Target, the YodL-like protein of Bacillus coahuilensis: MWEKVAQKTFFEYELTLYQTEQFGDKKGYQLVHRDTILGSTHDFALEVLYKMLNVQDSIPADYKGRYVSTGDIVQIDEGRKGSTFYRLEVGGWNRINRIHLR

Starting nanobody, numbered sequentially along the chain: QVQLQESGGGLVQAGGSLRLSCVASGRIPRMRFDVWFRQAPGKERKFVAAIALDLTEYAESVKGRFTISRDNAKNTVHLQMNSLKPEDTAVYYCHSFMVETGEDYWGKGTQVTVSS

A model of the two together, with the target as the first chain:
Amino acid sequence: MWEKVAQKTFFEYELTLYQTEQFGDKKGYQLVHRDTILGSTHDFALEVLYKMLNVQDSIPADYKGRYVSTGDIVQIDEGRKGSTFYRLEVGGWNRINRIHLR
Amino acid sequence: QVQLQESGGGLVQAGGSLRLSCVASGRIPRMRFDVWFRQAPGKERKFVAAIALDLTEYAESVKGRFTISRDNAKNTVHLQMNSLKPEDTAVYYCHSFMVETGEDYWGKGTQVTVSS
């Protein structure tokens, strides 16, 4: 008899945003932003980061990246649970293997 | 420093409604998460609802009954609670997390009691 462990609480996620030098590049990803983002799911945290860095009034003054767009990669670090990697693609964020962060 | 003050708690019959408010005072950073948590006697504190920018998120147990909103002009976060059940009885805490500084602030809580 097994019960699913449901996330019933709100978490602190460490998000790291990577971008290539030019839009459309497939390699040369570099860290451009890191923040703590709260949420009960990865999807919520990713959408908050996306909106924060695509709405001019919310962009941090020291942010030097592009607007978040397709091809960008986000690492979500959950401490002991490890890291999960997502790439923004048409239709939203998709989980990817770390090997794609080149 | 930021100070948070909840209000709007009280005693209400099942099926009734309450509206909680959390007023933030002090220097409020540009980007923050505002969250309601609740804690029933003898239980751990649990997430209820969150708002960041215009994005909202709800615990499954309150979806469709509770609505979080934010009035940025007044630095106030609201929790509209409808169709209240005895299981909603708890101390409700507001919490603000300031993204730019990593600082978090808690209110002292407001008691909500739902009788049958």
């Amino acid at each position: 008899m097994w019960e699913k462990v449901a996330q019933k609480t709100f978490f602190e996620y460490e998000l790291t945003l990577y971008q290539t030098e030019q839009f459309g590049d497939k390699k040369g990803y570099q860290l451009v932003h890191r923040d703590t983002i709260l949420g009960s799911t990865h999807d919520f945290a990713l959408e908050v980061l996306y909106k924060m860095l695509n709405v001019q009034d919310s962009i941090p003054a020291d942010y030097k990246g592009r607007y978040v767009s397709t091809g960008d990669i986000v690492q979500i670090d959950e401490g002991r649970k490890g890291s999960t990697f997502y790439r923004l693609e048409v239709g939203g964020w998709n989980r990817i293997n770390r090997i794609h962060l080149r | 420093q930021v100070q948070l003050q909840e209000s709007g708690g009280g005693l209400v019959q099942a099926g009734g409604s309450l509206r909680l408010s959390c007023v933030a005072s002090g220097r409020i950073p540009r980007m923050r998460f505002d969250v309601w948590f609740r804690q029933a006697p003898g239980k751990e504190r649990k997430f209820v609802a969150a708002i960041a920018l215009d994005l909202t998120e709800y615990a499954e147990s309150v979806k469709g009954r509770f609505t979080i909103s934010r009035d940025n002009a007044k630095n106030t976060v609201h929790l509209q609670m409808n169709s209240l059940k005895p299981e909603d009885t708890a101390v409700y805490y507001c919490h603000s997390f300031m993204v730019e500084t990593g600082e978090d602030y808690w209110g002292k809580g407001t008691q909500v009691t739902v009788s049958s």

All structures and binding effects described here are computed predictions that would need to be confirmed by experiment.

## Step 1: Arg30→Lys

The mutation is Arg30→Lys, in CDR1, and the binder's predicted hold on the target becomes tighter. Arginine only grazes target Asp57, whereas lysine forms a salt bridge with it. Both side chains are positive, so the gain probably comes from geometry, with lysine placing its charge better against the carboxylate. The Lys30 design becomes the reference, on which further mutations are made and judged.

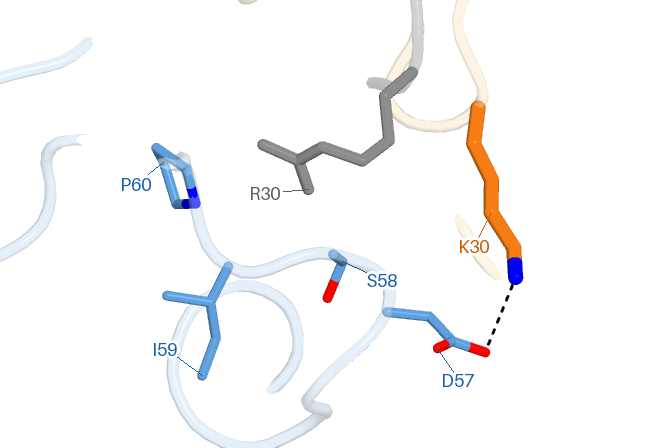
Arg30→Lys near target Asp57 and Ser58, with the old side chain in gray, the new one in orange and target residues in blue. Each close-up shows one of several predicted models, with close polar atoms joined by dashes; the discussion ignores those that don't recur across predictions.

## Step 2: Leu53→Phe

When Leu53→Phe is put into CDR2, predicted affinity falls. The ring keeps leucine's contacts with target Lys51 and Met52 and also reaches Ser58. Elsewhere, however, binder Lys30 loses its salt bridge and binder Asp54 stops packing against target Lys51. The larger side chain may be accommodated at its neighbours' expense. The reference keeps Leu53.

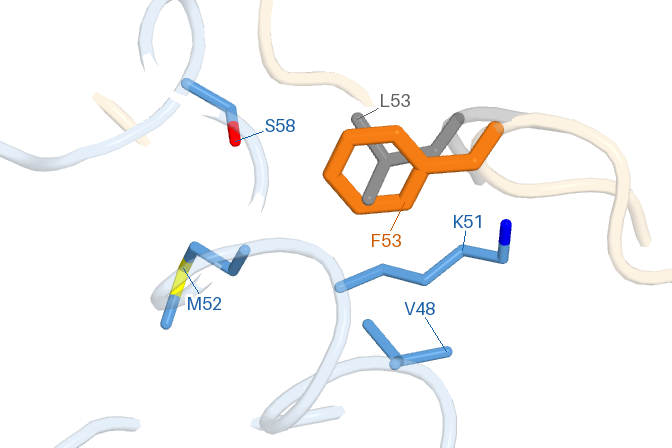
Leu53→Phe among target Val48, Lys51, Met52 and Ser58.

## Step 3: Ala50→Tyr/Leu53→Phe/Asp104→Met

The combination Ala50→Tyr/Leu53→Phe/Asp104→Met is predicted to be affinity-reducing. In CDR2, Tyr50 retains alanine's contact with target Phe10, extends to Leu38, Gly39 and Phe44, and hydrogen-bonds to the Leu38 backbone. Phe53 again reaches target Ser58, while Met104 in CDR3 has no stable partner.

These gains come with rearrangement in CDR1: the Lys30 salt bridge breaks, Met31 moves from target Met52 to Ser58, and Phe33 leaves target Ile37. New contacts need not compensate for displaced ones, and none of the mutations is kept.

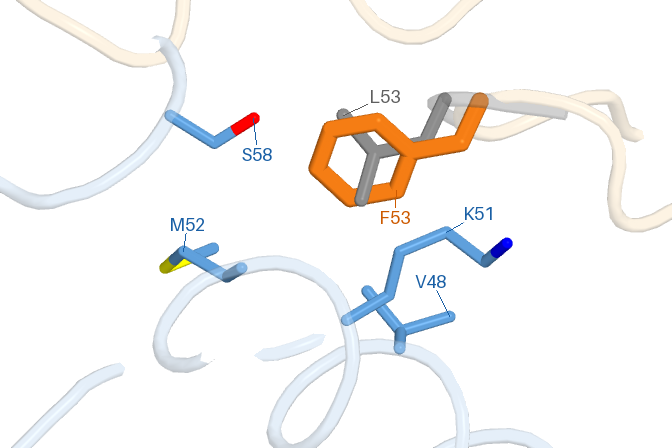
The Leu53→Phe component, with target Val48, Lys51, Met52 and Ser58.

## Step 4: Phe97→Tyr

With Phe97→Tyr in CDR3, the modelled hold on the target is looser. Either ring lies against Thr36 and Leu38 on a target strand, and the added hydroxyl makes no hydrogen bond to the target in this model. The Lys30 salt bridge disappears, which may contribute, but the local contacts do not explain the decline. The reference is unchanged.

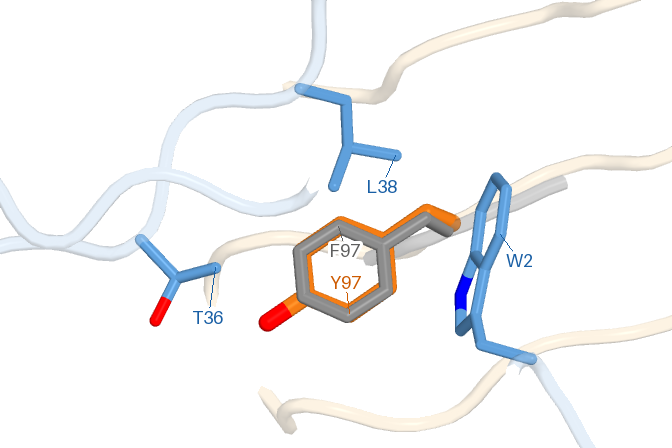
Phe97→Tyr beside target Trp2, Thr36 and Leu38.

## Step 5: Leu53→Asp/Thr56→Phe/Val99→Asn

When Leu53→Asp/Thr56→Phe/Val99→Asn enters the binder, predicted affinity falls sharply, and no reliable bound structure emerges. In the reference, Leu53 rests on target Lys51 and Met52, Thr56 brushes target Phe44, and Val99 lies at the fringe of target Asp35, Thr36 and Met52. Placing a carboxylate against methionine is a plausible cost, although the three effects cannot be separated. All are discarded.

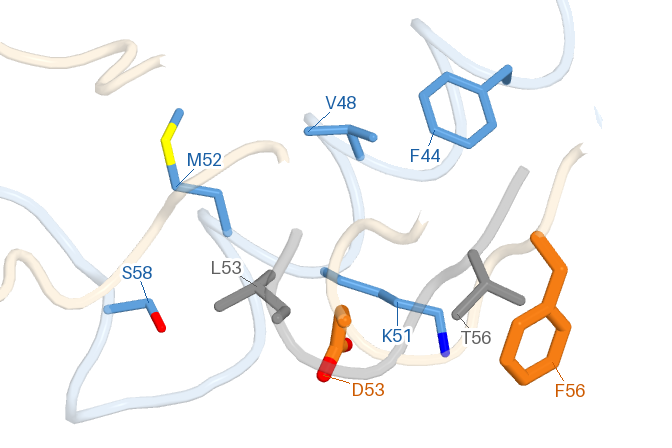
Leu53→Asp and Thr56→Phe, with target Phe44, Val48, Lys51 and Met52.

## Step 6: Leu53→Ile

Leu53→Ile is computed to be strongly affinity-reducing. Isoleucine touches target Lys51 and Met52 just as leucine does, so the contacts offer no explanation. Its branch sits closer to the backbone, which might strain CDR2 or spoil the fit against the target helix. Together with the phenylalanine result, this suggests that hydrophobicity alone is insufficient here and that shape matters. Leu53 stays.

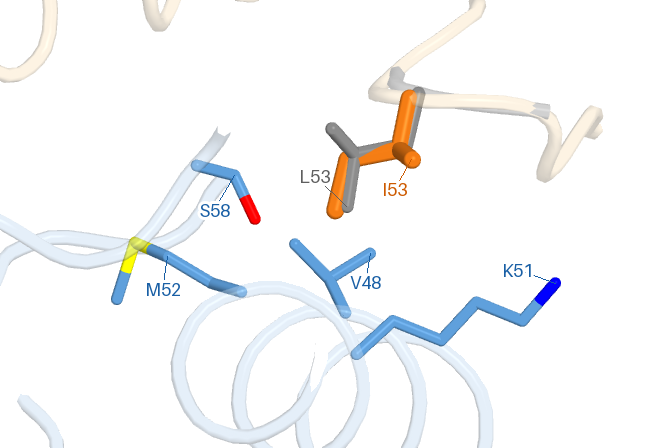
Leu53→Ile next to target Val48, Lys51 and Met52.

## Step 7: Leu55→Pro

The mutation is Leu55→Pro, in CDR2, and the predicted hold is much looser. Leucine spans Phe44, Glu47 and Val48 on the target helix, whereas the proline variant cannot be placed on the target with confidence. Proline has a shorter reach, restricts the backbone and lacks an amide hydrogen, so both packing and loop shape may suffer. The reference retains leucine.

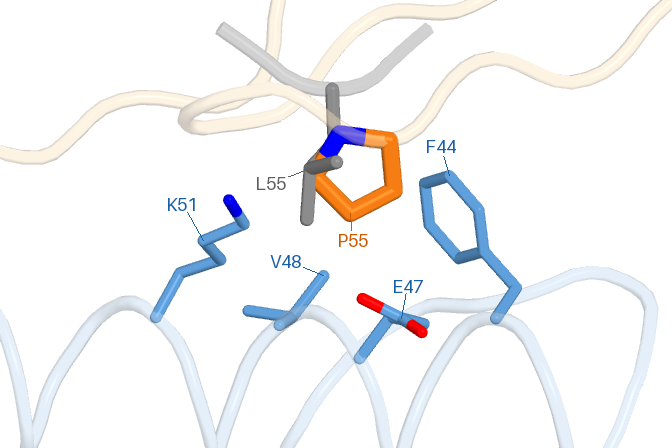
Leu55→Pro facing target Phe44, Glu47, Val48 and Lys51.

## Step 8: Phe33→Leu/Val99→Pro/Asp104→Leu

Introducing Phe33→Leu/Val99→Pro/Asp104→Leu makes expected affinity drop steeply and leaves the binding mode uncertain. Phe33 in CDR1 normally sits against target Ile37, Leu38 and Val48, while Val99 and Asp104 in CDR3 make only glancing contact. Removing the ring could leave a hydrophobic gap, and proline could distort CDR3, but this step alone cannot apportion the loss. The set is dropped.

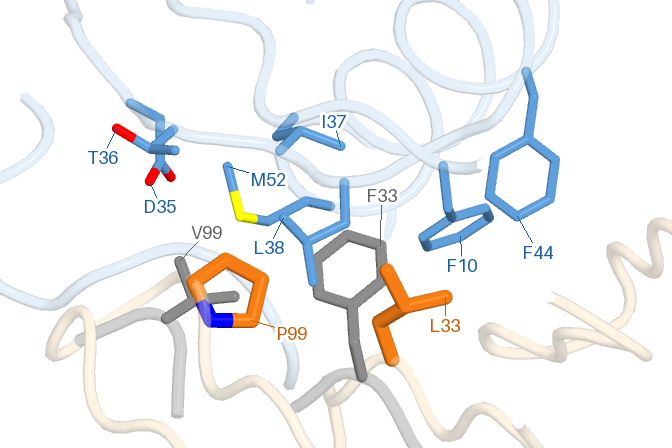
Phe33→Leu and Val99→Pro, with target Asp35, Thr36, Ile37, Leu38 and Met52.

## Step 9: Phe33→Trp/Ala50→Arg/Val99→Thr

Phe33→Trp/Ala50→Arg/Val99→Thr is strongly affinity-reducing in the prediction, which yields no dependable complex. Tryptophan needs more room than Phe33 occupies against target Ile37, Leu38 and Val48. Arginine brings a long, charged chain where Ala50 meets target Phe10, and threonine adds polarity at the peripheral position 99. Crowding or charge burial could be responsible, and the reference stands.

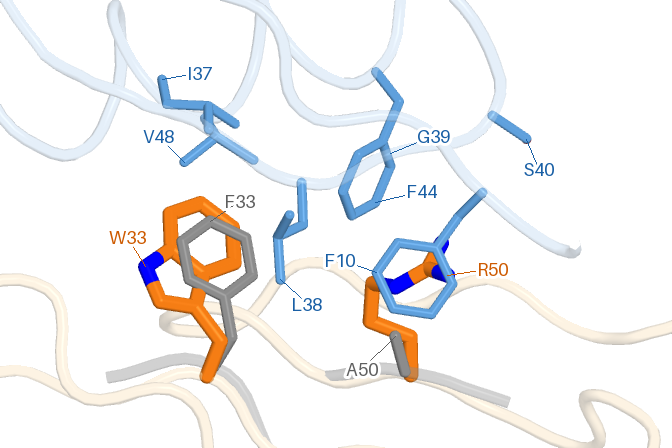
Phe33→Trp and Ala50→Arg among target Phe10, Ile37, Leu38, Phe44 and Val48.

## Step 10: Phe97→Leu

After Phe97→Leu, the computed hold on the target is much looser. Phenylalanine covers target Thr36 and Leu38, but leucine reaches only Leu38. Alternate side chains along a strand point the same way, and a broad, flat ring seems better suited to lying across them than a short, branched chain. Leucine is not adopted.

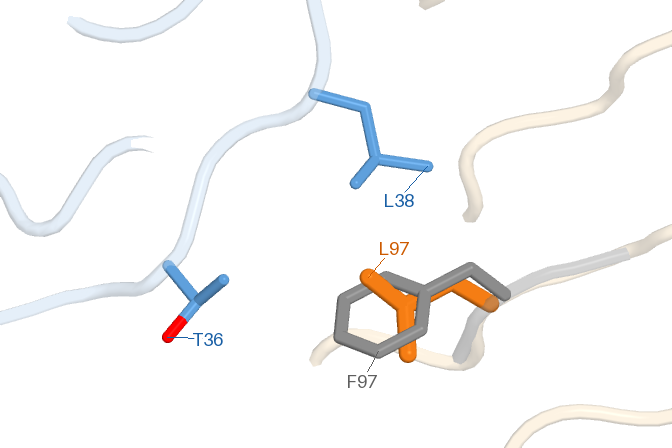
Phe97→Leu against target Thr36 and Leu38.

## Step 11: Phe33→Leu

When Phe33→Leu is made alone, predicted affinity falls greatly, and the binder has no well-defined position on the target. This isolates one mutation from step 8 and shows that it suffices for a large loss, without clearing the other two. Phe33 links target Ile37 and Leu38 on the strand to Val48 on the helix, a space that leucine probably cannot fill. Phenylalanine remains.

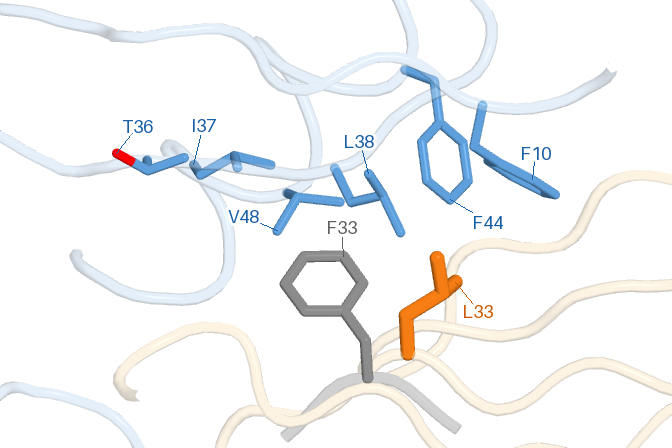
Phe33→Leu amid target Ile37, Leu38, Phe44 and Val48.

## Step 12: Phe97→Met

Phe97→Met is modelled as affinity-reducing. Like leucine, methionine keeps the contact with target Leu38 and loses that with Thr36. The penalty is milder, perhaps because a longer, flexible chain adapts better to the surface, although the contacts do not distinguish the two. Neither replaces the aromatic ring, and the reference is unchanged.

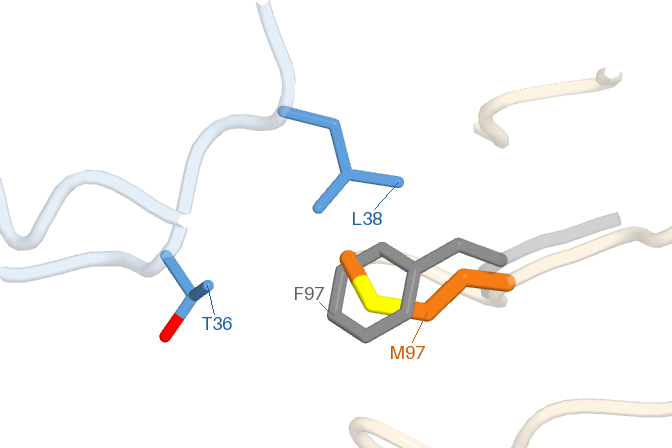
Phe97→Met alongside target Thr36 and Leu38.

## Step 13: Lys30→Arg/Phe33→Tyr/Leu55→His

The mutations are Lys30→Arg/Phe33→Tyr/Leu55→His, and the predicted hold is far looser, with no trustworthy bound arrangement. Arg30 reverses the favorable mutation of step 1. Tyr33 brings a hydroxyl to the site bordered by target Ile37, Leu38 and Val48, and His55 puts a polar ring where leucine meets the target helix. Burying such groups without partners may add to the cost. None is carried forward.

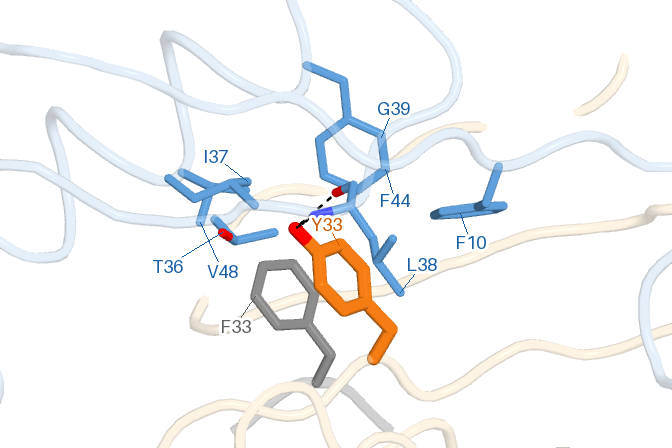
The Phe33→Tyr component, with target Ile37, Leu38, Phe44 and Val48.

## Step 14: His95→Val

When His95→Val is put into CDR3, predicted affinity holds about level. Valine contacts target Trp2, as histidine does. Framework residues Phe37 and Phe47 gain contacts with target Phe10 and Ser40, respectively, while binder Phe97 loses target Thr36. These shifts may roughly cancel. With no clear advantage for valine, the reference keeps His95.

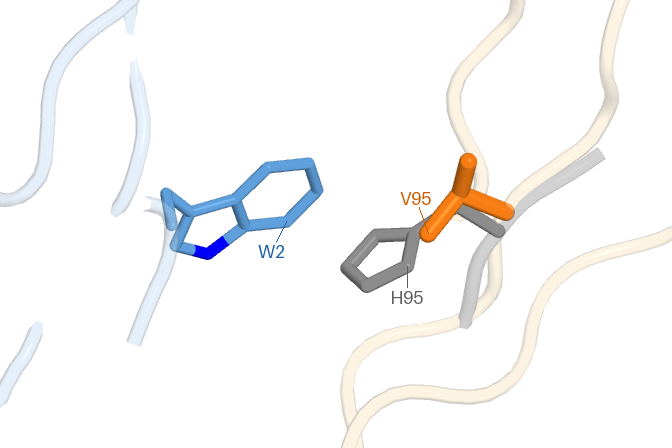
His95→Val beside target Trp2.

## Step 15: Asp104→His

Asp104→His, in CDR3, is predicted to be affinity-enhancing. Aspartate skims target Met1, whereas histidine lightly approaches target Glu12, and binder Phe37 gains packing against target Phe10. So faint a contact at position 104 hardly explains the result by itself, but removing a negative charge near Glu12 may relieve repulsion. His104 joins Lys30 in the reference.

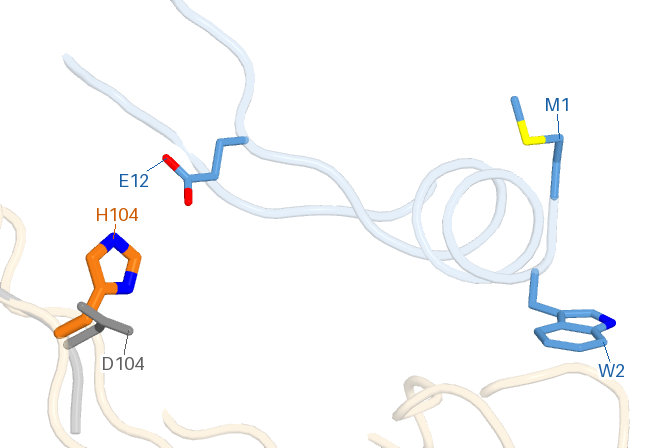
Asp104→His near target Met1, Trp2 and Glu12.

## Step 16: Glu57→Asp/Phe97→Tyr/Gly102→Lys

With Glu57→Asp/Phe97→Tyr/Gly102→Lys, the modelled hold becomes tighter. In CDR2, the shorter Asp57 preserves the hydrogen bonds to the side chain and backbone of target Ser40 and still rests on Phe44. Tyr97 keeps the packing on target Thr36 and Leu38 and now hydrogen-bonds to the Thr36 backbone. In the same loop, Lys102 forms a salt bridge with target Asp35, where glycine had no lasting contact.

Tyr97 alone was unfavorable in step 4, so either its value depends on its surroundings or its companions outweigh it. No single mutation can be credited, and all three enter the reference.

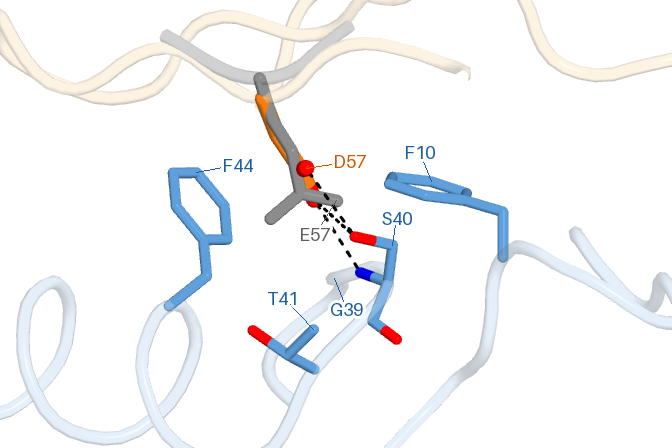
The Glu57→Asp component, with target Gly39, Ser40, Thr41 and Phe44.

## Step 17: Asp57→Lys

Putting Asp57→Lys into the binder lowers predicted affinity drastically, and the complex can no longer be modelled with confidence. Aspartate hydrogen-bonds to target Ser40, including its backbone, and lies against Phe44. Lysine is longer and oppositely charged, and its ammonium group cannot accept hydrogen bonds. The site therefore appears to favor an acceptor, and binder Asp57 is retained.

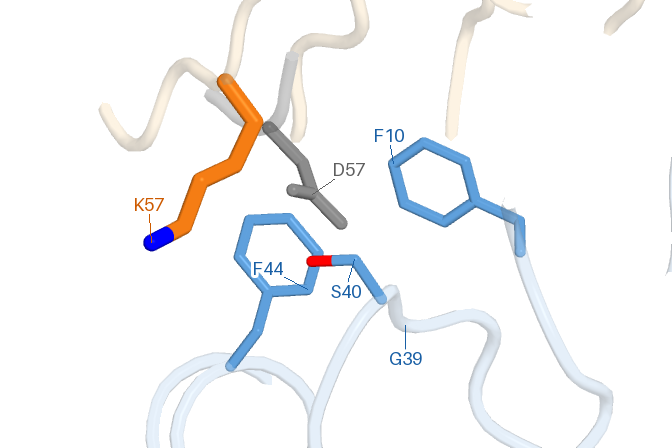
Binder Asp57→Lys near target Phe10, Gly39, Ser40 and Phe44.

## Step 18: Phe33→Trp/Asp54→Glu/Tyr97→Arg

Phe33→Trp/Asp54→Glu/Tyr97→Arg is computed to be strongly affinity-reducing, and the binder shifts on the target. Trp33 keeps target Ile37 and Val48 but exchanges Leu38 for Thr36. Glu54 only brushes target Lys51, with which aspartate formed a salt bridge. Arg97 preserves the hydrogen bond to the target Thr36 backbone but loses the ring's packing.

The Lys102 salt bridge also breaks. New contacts, including a backbone hydrogen bond from binder Leu53 to target Lys51, apparently cannot make up the difference. The set is rejected.

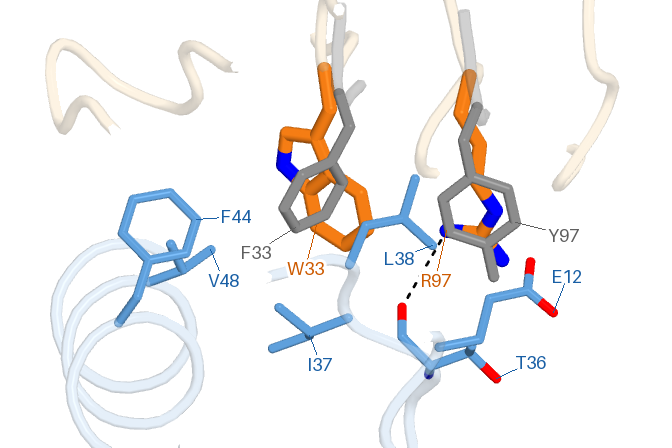
Phe33→Trp and Tyr97→Arg, with target Thr36, Ile37, Leu38 and Val48.

## Step 19: Lys30→Arg/Asp57→Leu/Tyr97→Phe

The mutations are Lys30→Arg/Asp57→Leu/Tyr97→Phe, and the expected hold is much looser. Arg30 hydrogen-bonds to the backbone of target Asp57 instead of forming a salt bridge. Binder Leu57 nestles among target Phe10, Gly39, Ser40 and Phe44 but gives up the hydrogen bonds to Ser40. Phe97 lacks the bond to target Thr36.

Elsewhere, binder Ala52 leaves target Val48, and Lys102 loses its bridge to target Asp35. Extra hydrophobic contact seems a poor exchange for these polar interactions, and the mutations are not kept.

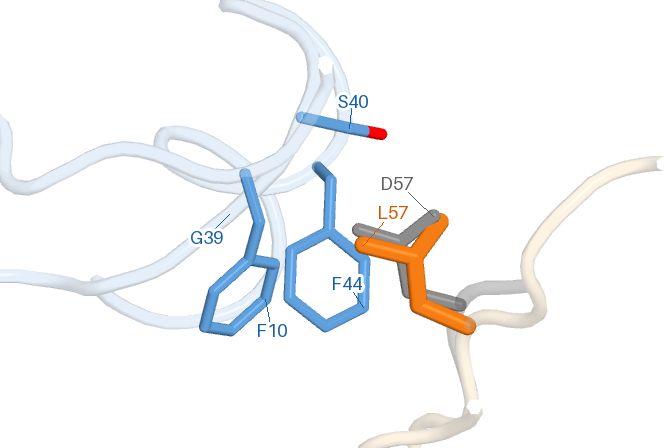
The binder's Asp57→Leu component, with target Phe10, Gly39, Ser40 and Phe44.

## The resulting design

The best design is the reference from step 16, which carries Arg30→Lys/Glu57→Asp/Phe97→Tyr/Gly102→Lys/Asp104→His. It is predicted to bind far better than the starting nanobody, and its interface is modelled with confidence.

Final sequence: QVQLQESGGGLVQAGGSLRLSCVASGRIPKMRFDVWFRQAPGKERKFVAAIALDLTDYAESVKGRFTISRDNAKNTVHLQMNSLKPEDTAVYYCHSYMVETKEHYWGKGTQVTVSS

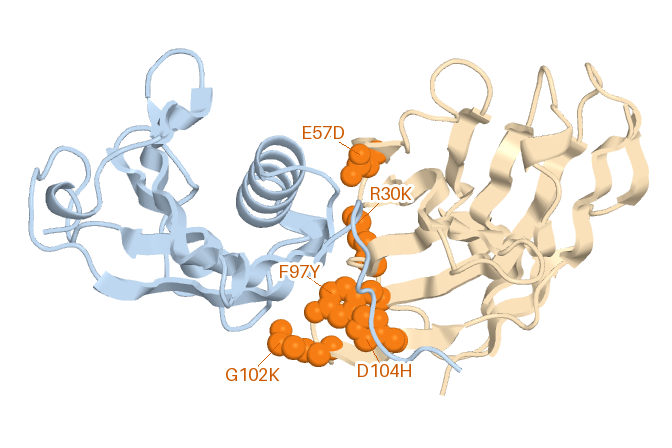
The whole final complex, with the target in pale blue, the binder in pale orange and side chains that differ from the start as orange spheres.

Against this target, the predictions favor a closely fitted hydrophobic centre. Binder Phe33 lies between the target's strand and helix, Leu53 and Leu55 follow the helix, and an aromatic ring at position 97 covers target Thr36 and Leu38. Binder Val35, Phe47 and Ala50 surround target Phe10, while framework Gln39, Arg45 and Trp106 meet target Trp2, although none of these supporting positions is tested alone.

Around that centre, the predictions favor complementary polar groups: Lys30 for target Asp57, Asp54 for target Lys51, a carboxylate at binder position 57 for target Ser40, Lys102 for target Asp35, and His104, which hydrogen-bonds to target Glu12 in the final model. They disfavor replacing Phe33, reshaping Leu53 even conservatively, placing proline at 55, removing the ring at 97, or reversing the charge at binder position 57. The favored approach is to preserve the central packing and improve charge pairing and hydrogen bonding at its edges.